# Designing a minibinder against Pancreas/duodenum homeobox protein 1

Target, Pancreas/duodenum homeobox protein 1: MQAPDTNTFAALFERETLDRIFPADRADRFFEALLGDPEEGAYDIRLRYNSFQNGQLLFDLELHQRPKKCLACNLTYGLPTVFARHPIINVQEVVDQIGRLLEGRGHCKGWTLGATQERSRKLHIVPLIIDWEA

Starting binder: NEDDEERAELREEFYRLLAAVLNAVAIYLKEAGGYKLRLLKRIRERLDEFEEEAKNMSLEELRKAYENADMLYILFEGMFAR

Predicted complex (target, then binder):
């Protein structure tokens, strides 16, 4: 079995594909569950590919501030623990779908979420780290 | 039956969790302004709704409500703890 390379993964993990894996409505459903109203949500959540490094696939759960909201006010540093358990975010399902795209090239062994990182005032990310086996 | 006993036990645990989250919210409300104040007031309202709804929740509904309250607590504890 040939080892995958960066160009192969980039071609598999285009934005449109990842938006099907993690649809934009999950953020609204998450805020409806958490706050009782999707309009109370301060951010959209998008899944984006980062890289393949050291046997790991790296993705970002991007938290994009919505208009007239305050992303920094919304407790994003607790999100890795919450997202890892939340049935609506459902990270295990996301990893399963990524694994199906990789069928024949290897498989996903396990995953974890990294600490929230502030990229800007309007963008925070929660890293999704997937252990890969060829 | 055992489902009724489990539901009663979980409801008691849920009320204790709600009290902990409501206390955390109340502490932060004293220092909040602007957007944070509105958000915290909405969360308090949601928790009050859960407390009332729990009286009539099925076991499945109560498990879901408990998990949501626990996740709110994790978010607040990470923010409010020093």
């Amino acid at each position: 079995m040939q080892a995958p390379d960066t160009n192969t993964f980039a071609a598999l993990f285009e934005r449109e594909t990842l938006d099907r894996i993690f649809p934009a409505d999950r953020a609204d459903r998450f805020f409806e569950a958490l706050l009782g109203d999707p309009e109370e949500g301060a951010y959209d959540i998008r899944l984006r590919y980062n890289s393949f490094q050291n046997g790991q696939l790296l993705f970002d759960l991007e938290l994009h501030q919505r208009p007239k909201k305050c992303l920094a006010c919304n407790l994003t540093y607790g999100l890795p623990t919450v997202f890892a358990r939340h049935p609506i975010i459902n990270v295990q399902e996301v990893v399963d779908q990524i694994g199906r795209l990789l069928e024949g090239r290897g498989h996903c062994k396990g995953w974890t979420l990294g600490a929230t990182q502030e990229r800007s005032r309007k963008l925070h990310i929660v890293p999704l780290i997937i252990d890969w086996e060829a | 039956n055992e489902d009724d006993e489990e539901r009663a036990e979980l409801r008691e645990e849920f009320y204790r969790l709600l009290a902990a989250v409501l206390n955390a919210v109340a502490i932060y409300l004293k220092e909040a302004g602007g957007y944070k104040l509105r958000l915290l007031k909405r969360i308090r309202e949601r928790l009050d709704e859960f407390e009332e709804e729990a009286k009539n929740m099925s076991l499945e509904e109560l498990r879901k409500a408990y998990e949501n309250a626990d996740m709110l607590y994790i978010l607040f504890e990470g923010m409010f703890a020093r």

All structures and binding effects here are computed rather than measured, and would need experiments to confirm them.

## The binder's third helix

Q: In round 1, F76G removes a binder ring that rests against target L75. Is complex formation predicted to be favoured or disfavoured?

A: Strongly disfavoured, so the starting design remains the current lead. No reliable bound arrangement emerges. Glycine probably leaves a packing hole and makes the helix less stable.

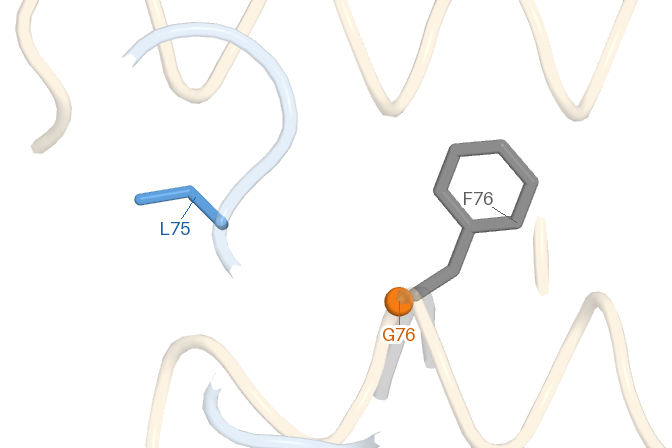
F76G beside target L75, with the old side chain gray, the new residue orange and the target blue. Dashes in these pictures mark polar contacts in a single prediction; some don't hold up in repeat predictions, and the text doesn't count them.

Q: Round 2 tries M71S, where the methionine touches target V82, R85 and H86. Where does predicted binding land relative to the current lead?

A: Far above it, and M71S is carried forward. Serine keeps only the V82 contact, while binder R46 gains a hydrogen bond to the target's L34 backbone and binder N68 gains one to target H86. A smaller residue may let its neighbours settle closer.

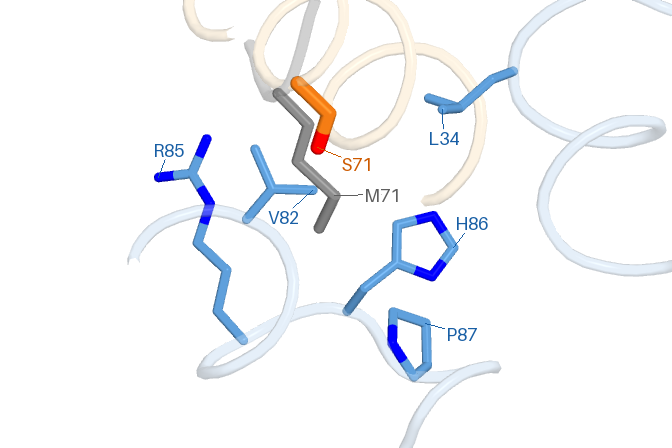
M71S with target L34, V82, R85 and H86.

## Where the second and third helices meet the target

Q: Round 3 is R42Q + F50E + L75Q. Binder R42 hydrogen-bonds to the target's L35 backbone, F50 grazes target A33, and binder L75 lies against target G78, L79 and V82. Should I expect a boost in binding?

A: No, expect a steep decline. The variant finds no convincing placement. Polar groups replacing hydrophobic ones are a plausible cause, though the three changes cannot be separated.

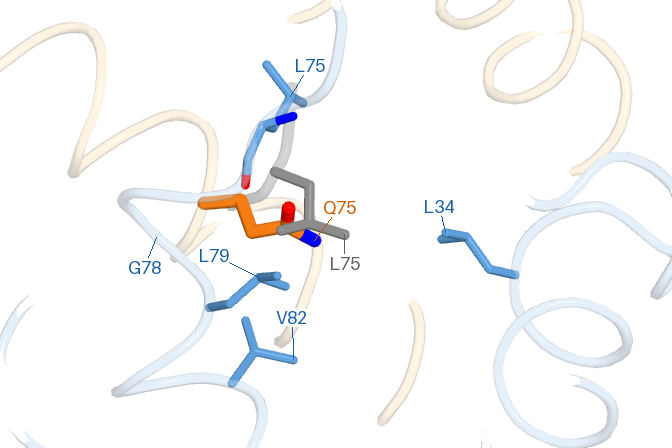
L75Q near target G78, L79 and V82.

Q: Round 4 is R38K + R42Y. Binder R38 forms a salt bridge with target E40, and R42 meets target L35 and E40. Is this a stronger or weaker candidate?

A: Much weaker, by prediction, with no dependable complex to inspect. Tyrosine may fail to reproduce arginine's backbone hydrogen bond, but the lysine could share the blame.

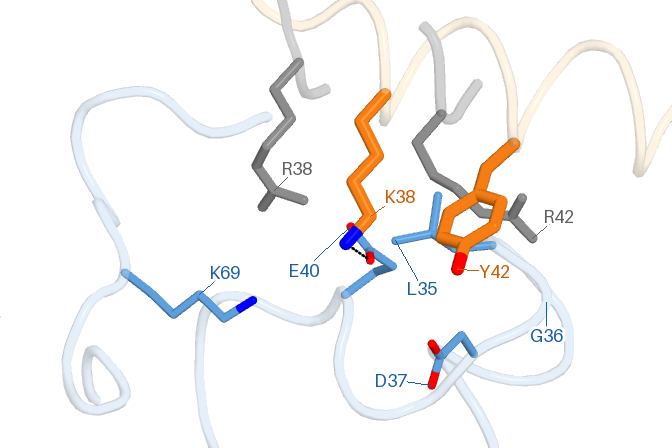
R38K + R42Y near target L35, E40 and K69.

Q: Round 5 is L39F + L75F. Binder L39 brushes target N74, and binder L75 meets target G78, L79 and V82. Does this make the binder stickier?

A: No, it is modelled as less sticky. F39 reaches target L34, N74 and L75, while F75 meets target F30, L34 and V82. The binder shifts, suggesting that the added bulk makes new contacts at the expense of the overall fit.

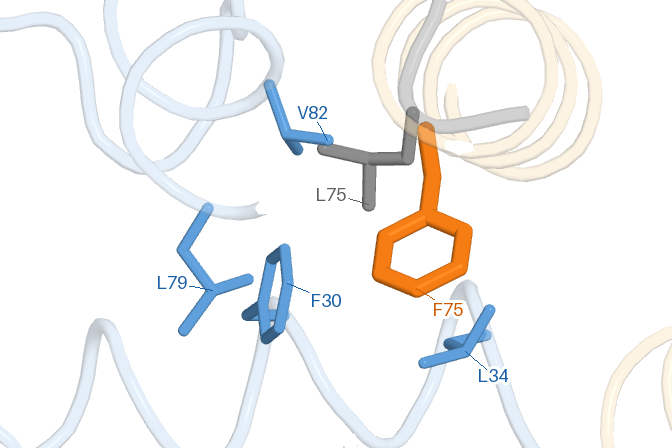
L75F near target F30, L34 and V82, with the old binder overlaid on the new pose.

Q: Round 6 is R46K + I74A. Binder R46 hydrogen-bonds to the backbone of target A33 and L34, and I74 touches target G78, T81 and V82. Would this variant lose grip?

A: Yes, its grip is predicted to loosen. K46 touches target L35 and G36 without those hydrogen bonds, and A74 loses target G78. Arginine's broad tip probably spans neighbouring carbonyls better than lysine's amine, although either change could be responsible.

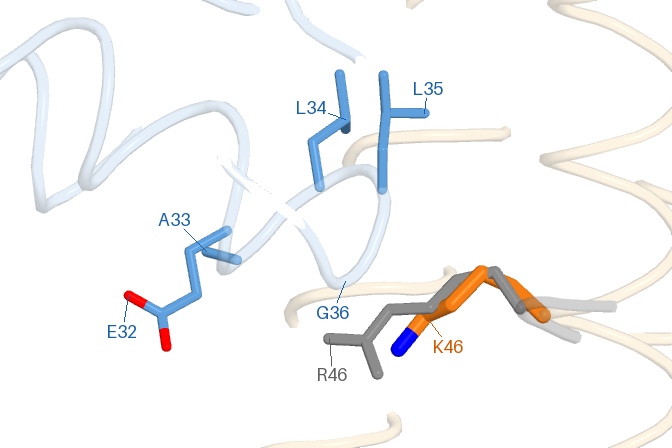
R46K beside target A33, L34, L35 and G36.

Q: Round 7 is L39I + F76M. Binder L39 skims target N74, and F76 has had no steady target contact since round 2. Is complex formation favoured or disfavoured?

A: Favoured in the prediction, so both changes join the current lead. I39 touches target L75, while M76 makes no lasting contact. Branched isoleucine may suit that hydrophobic neighbour, and methionine may preserve support that glycine cannot, but neither is tested alone.

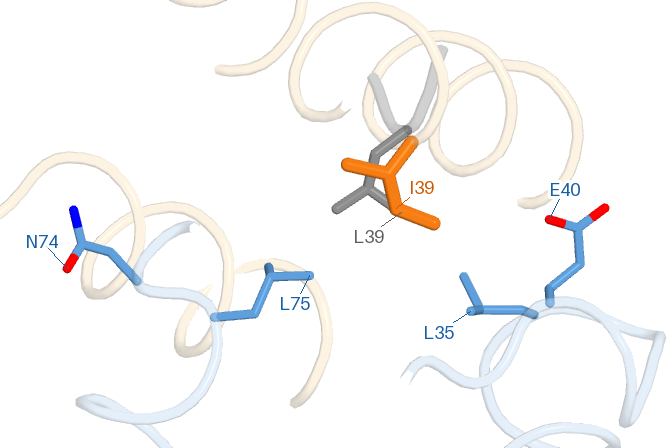
L39I with target L35, N74 and L75.

Q: Round 8 tries R42K alone. The arginine touches target L35 and E40 and hydrogen-bonds to the L35 backbone. Where does the variant land relative to the current lead?

A: Below it in computed binding. K42 retains only target E40. Since the charge is unchanged, arginine's reach and hydrogen bonding are probably what matter.

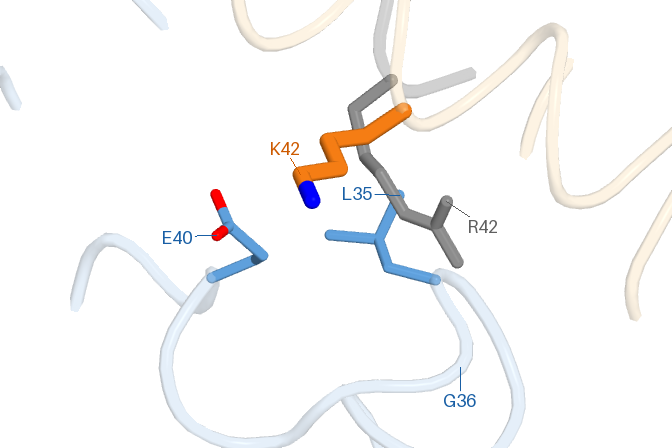
R42K beside target L35, G36 and E40.

Q: Round 9 is R38H + N68H + L75F. Binder R38 pairs with target E40, N68 touches target A33 and L34 and bonds to H86, and binder L75 covers target G78, L79 and V82. Should I expect better binding?

A: No, expect a large drop. The binder moves: H38 loses the salt bridge, H68 meets target E32 and A33 without the H86 bond, and F75 meets target F30, L34 and V82. Both L75F variants shift, hinting that the ring fits poorly.

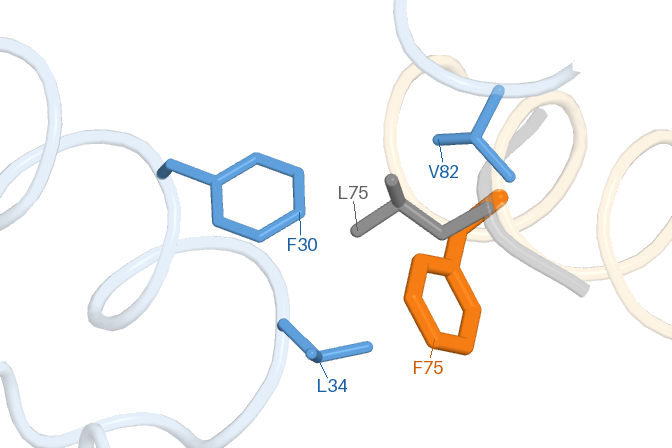
L75F with target F30, L34 and V82, the old binder superimposed on the new pose.

Q: Round 10 is R46L + E67D + D70Y. Binder R46 bonds to the target's A33 and L34 backbone, while E67 and D70 form salt bridges with target R85. Is this candidate stronger or weaker?

A: Far weaker, as modelled. In a shifted complex, L46 loses steady contact, D67 keeps its salt bridge and Y70 leans on target R85. Leucine's side chain cannot donate hydrogen bonds, which probably contributes.

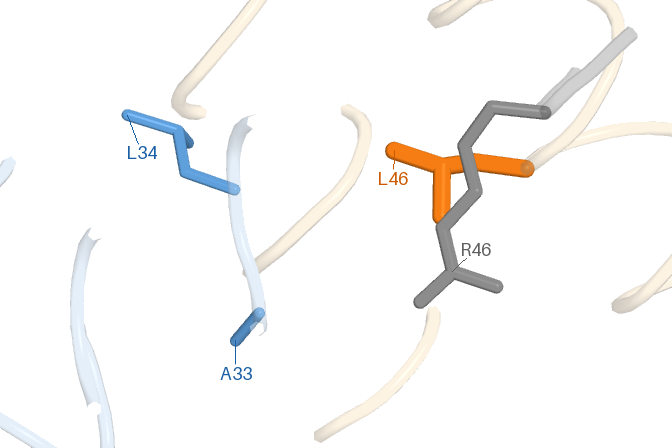
R46L near target A33 and L34, with the old binder overlaid on the new pose.

Q: Round 11 is R42S + E67N + L75Y. Binder R42 holds target L35 and E40, E67 pairs with target R85, and binder L75 sits on target G78, L79 and V82. Is the result stickier?

A: No, it is predicted to be much less sticky. S42 keeps only target E40, and N67 disengages. Y75 touches target L34, T76 and L79 and hydrogen-bonds with N74 and T76, but these gains apparently cannot offset the losses.

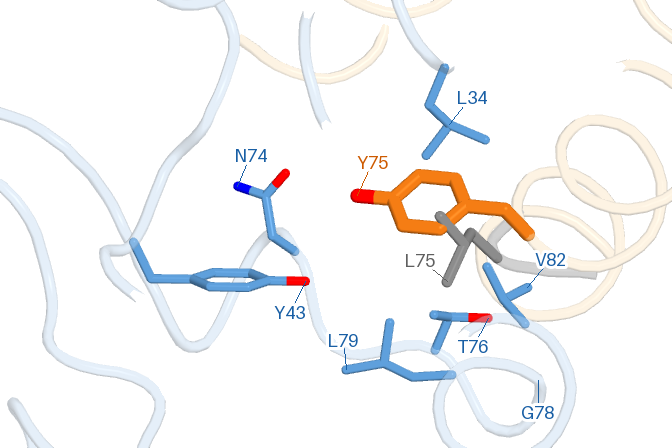
L75Y among target L34, N74, T76 and L79.

Q: Round 12 tries N68F. The asparagine touches target A33 and L34 and hydrogen-bonds to target H86. Would the binder lose grip?

A: Yes, its predicted grip loosens sharply, and no trustworthy placement remains. Phenylalanine cannot make that hydrogen bond and probably crowds the site.

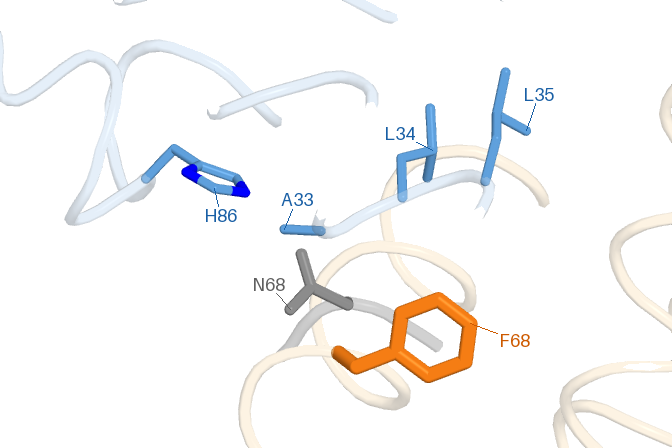
N68F near target A33, L34 and H86.

Q: Round 13 is F50I + E67Q + L75E. Binder F50 grazes target A33, E67 pairs with target R85, and binder L75 contacts target G78, L79 and V82. Is complex formation favoured or disfavoured?

A: Heavily disfavoured in the calculation, with no settled binding mode. Burying a charge against a hydrophobic patch is a likely cost, though L75E is not isolated.

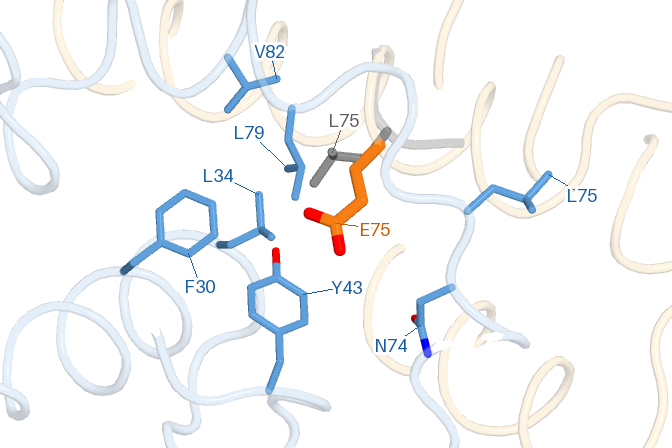
L75E among target F30, L34, L79 and V82.

## Around target C73, L34 and R85

Q: Round 14 is Y35P + E67S + Y73R. Binder Y35 lies along target K69, C70 and C73, E67 pairs with target R85, and binder Y73 has no steady partner. Where does the variant land?

A: On par in predicted binding, so the current lead stays. P35 only brushes target C73, S67 only brushes target R85, and R73 remains unengaged. The lost contacts seem dispensable, unless the changes offset one another.

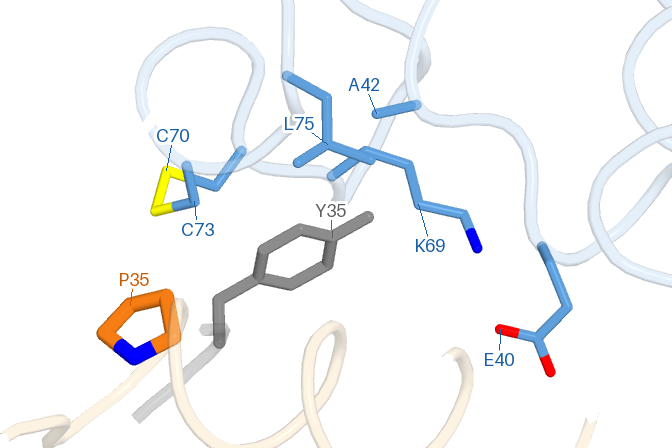
Y35P near target K69, C70 and C73.

Q: Round 15 tries L72K, replacing a leucine that rests on target L34. Should I expect a boost?

A: No, expect binding to fall a long way. No credible complex is found. Lysine probably puts a charge where a water-excluding contact is needed.

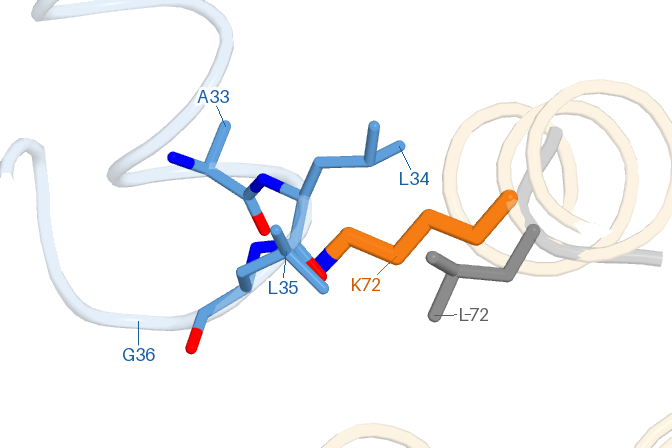
L72K near target A33, L34 and L35, with the variant overlaid on the earlier design's pose.

Q: Round 16 is Y35K + I74T. Binder Y35 touches target K69, C70 and C73, and I74 touches target G78, T81 and V82. Is this a stronger or weaker candidate?

A: Neither; it is modelled as equivalent and is not kept. K35 retains target C73, while T74 retains target T81 and V82 and hydrogen-bonds to R85. That bond may compensate for reduced packing.

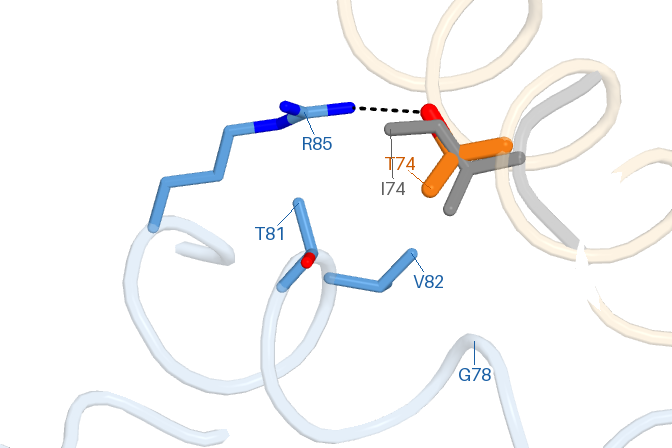
I74T with target G78, T81, V82 and R85.

## Beyond the contact surface

Q: Round 17 is L10M + A20S + K64E, all at binder positions without steady target contact. Does this make the binder stickier?

A: Yes, it is predicted to be stickier, and all three changes are kept. None of the new residues steadily touches the target either, so their contacts do not explain the gain.

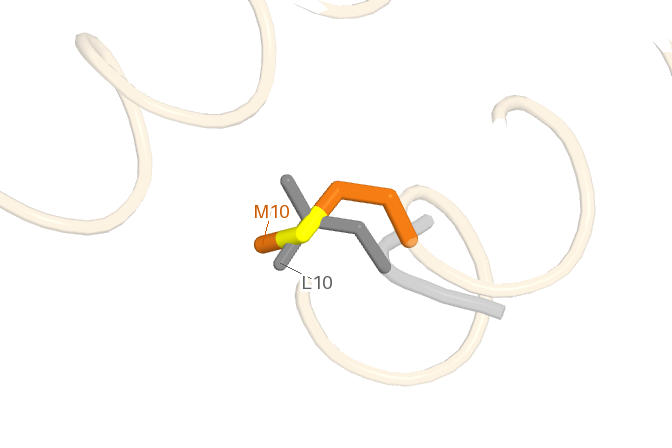
L10M, with no target residue close enough to draw.

## The whole interface

The best design carries L10M + A20S + L39I + K64E + M71S + F76M and is predicted to bind far better than the start.

Final binder: NEDDEERAEMREEFYRLLASVLNAVAIYLKEAGGYKLRILKRIRERLDEFEEEAKNMSLEELREAYENADSLYILMEGMFAR

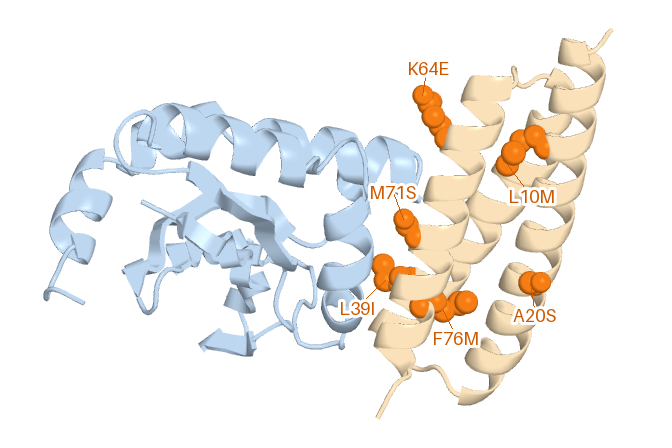
The final complex, with the target pale blue, the binder pale orange and side chains that differ from the start as orange spheres.

The predictions favour leucines at binder positions 72 and 75, facing target L34 and the target's G78, L79 and V82 patch respectively. Around them, they favour binder R42 and R46 bonding to the target backbone from E32 to L35, binder N68 bonding to target H86, and a small serine at binder position 71. Binder I39 and M76 help as a pair. Binder R38 and D70 keep salt bridges whose separate value is untested, while positions 35, 67 and 74 appear more tolerant.

On the binder, the predictions argue against lysine at 42 or 72, phenylalanine at 68 and glycine at 76. Every variant that replaces R46, or puts an aromatic, polar or charged residue at 75, also has weaker predicted binding, though always alongside other changes.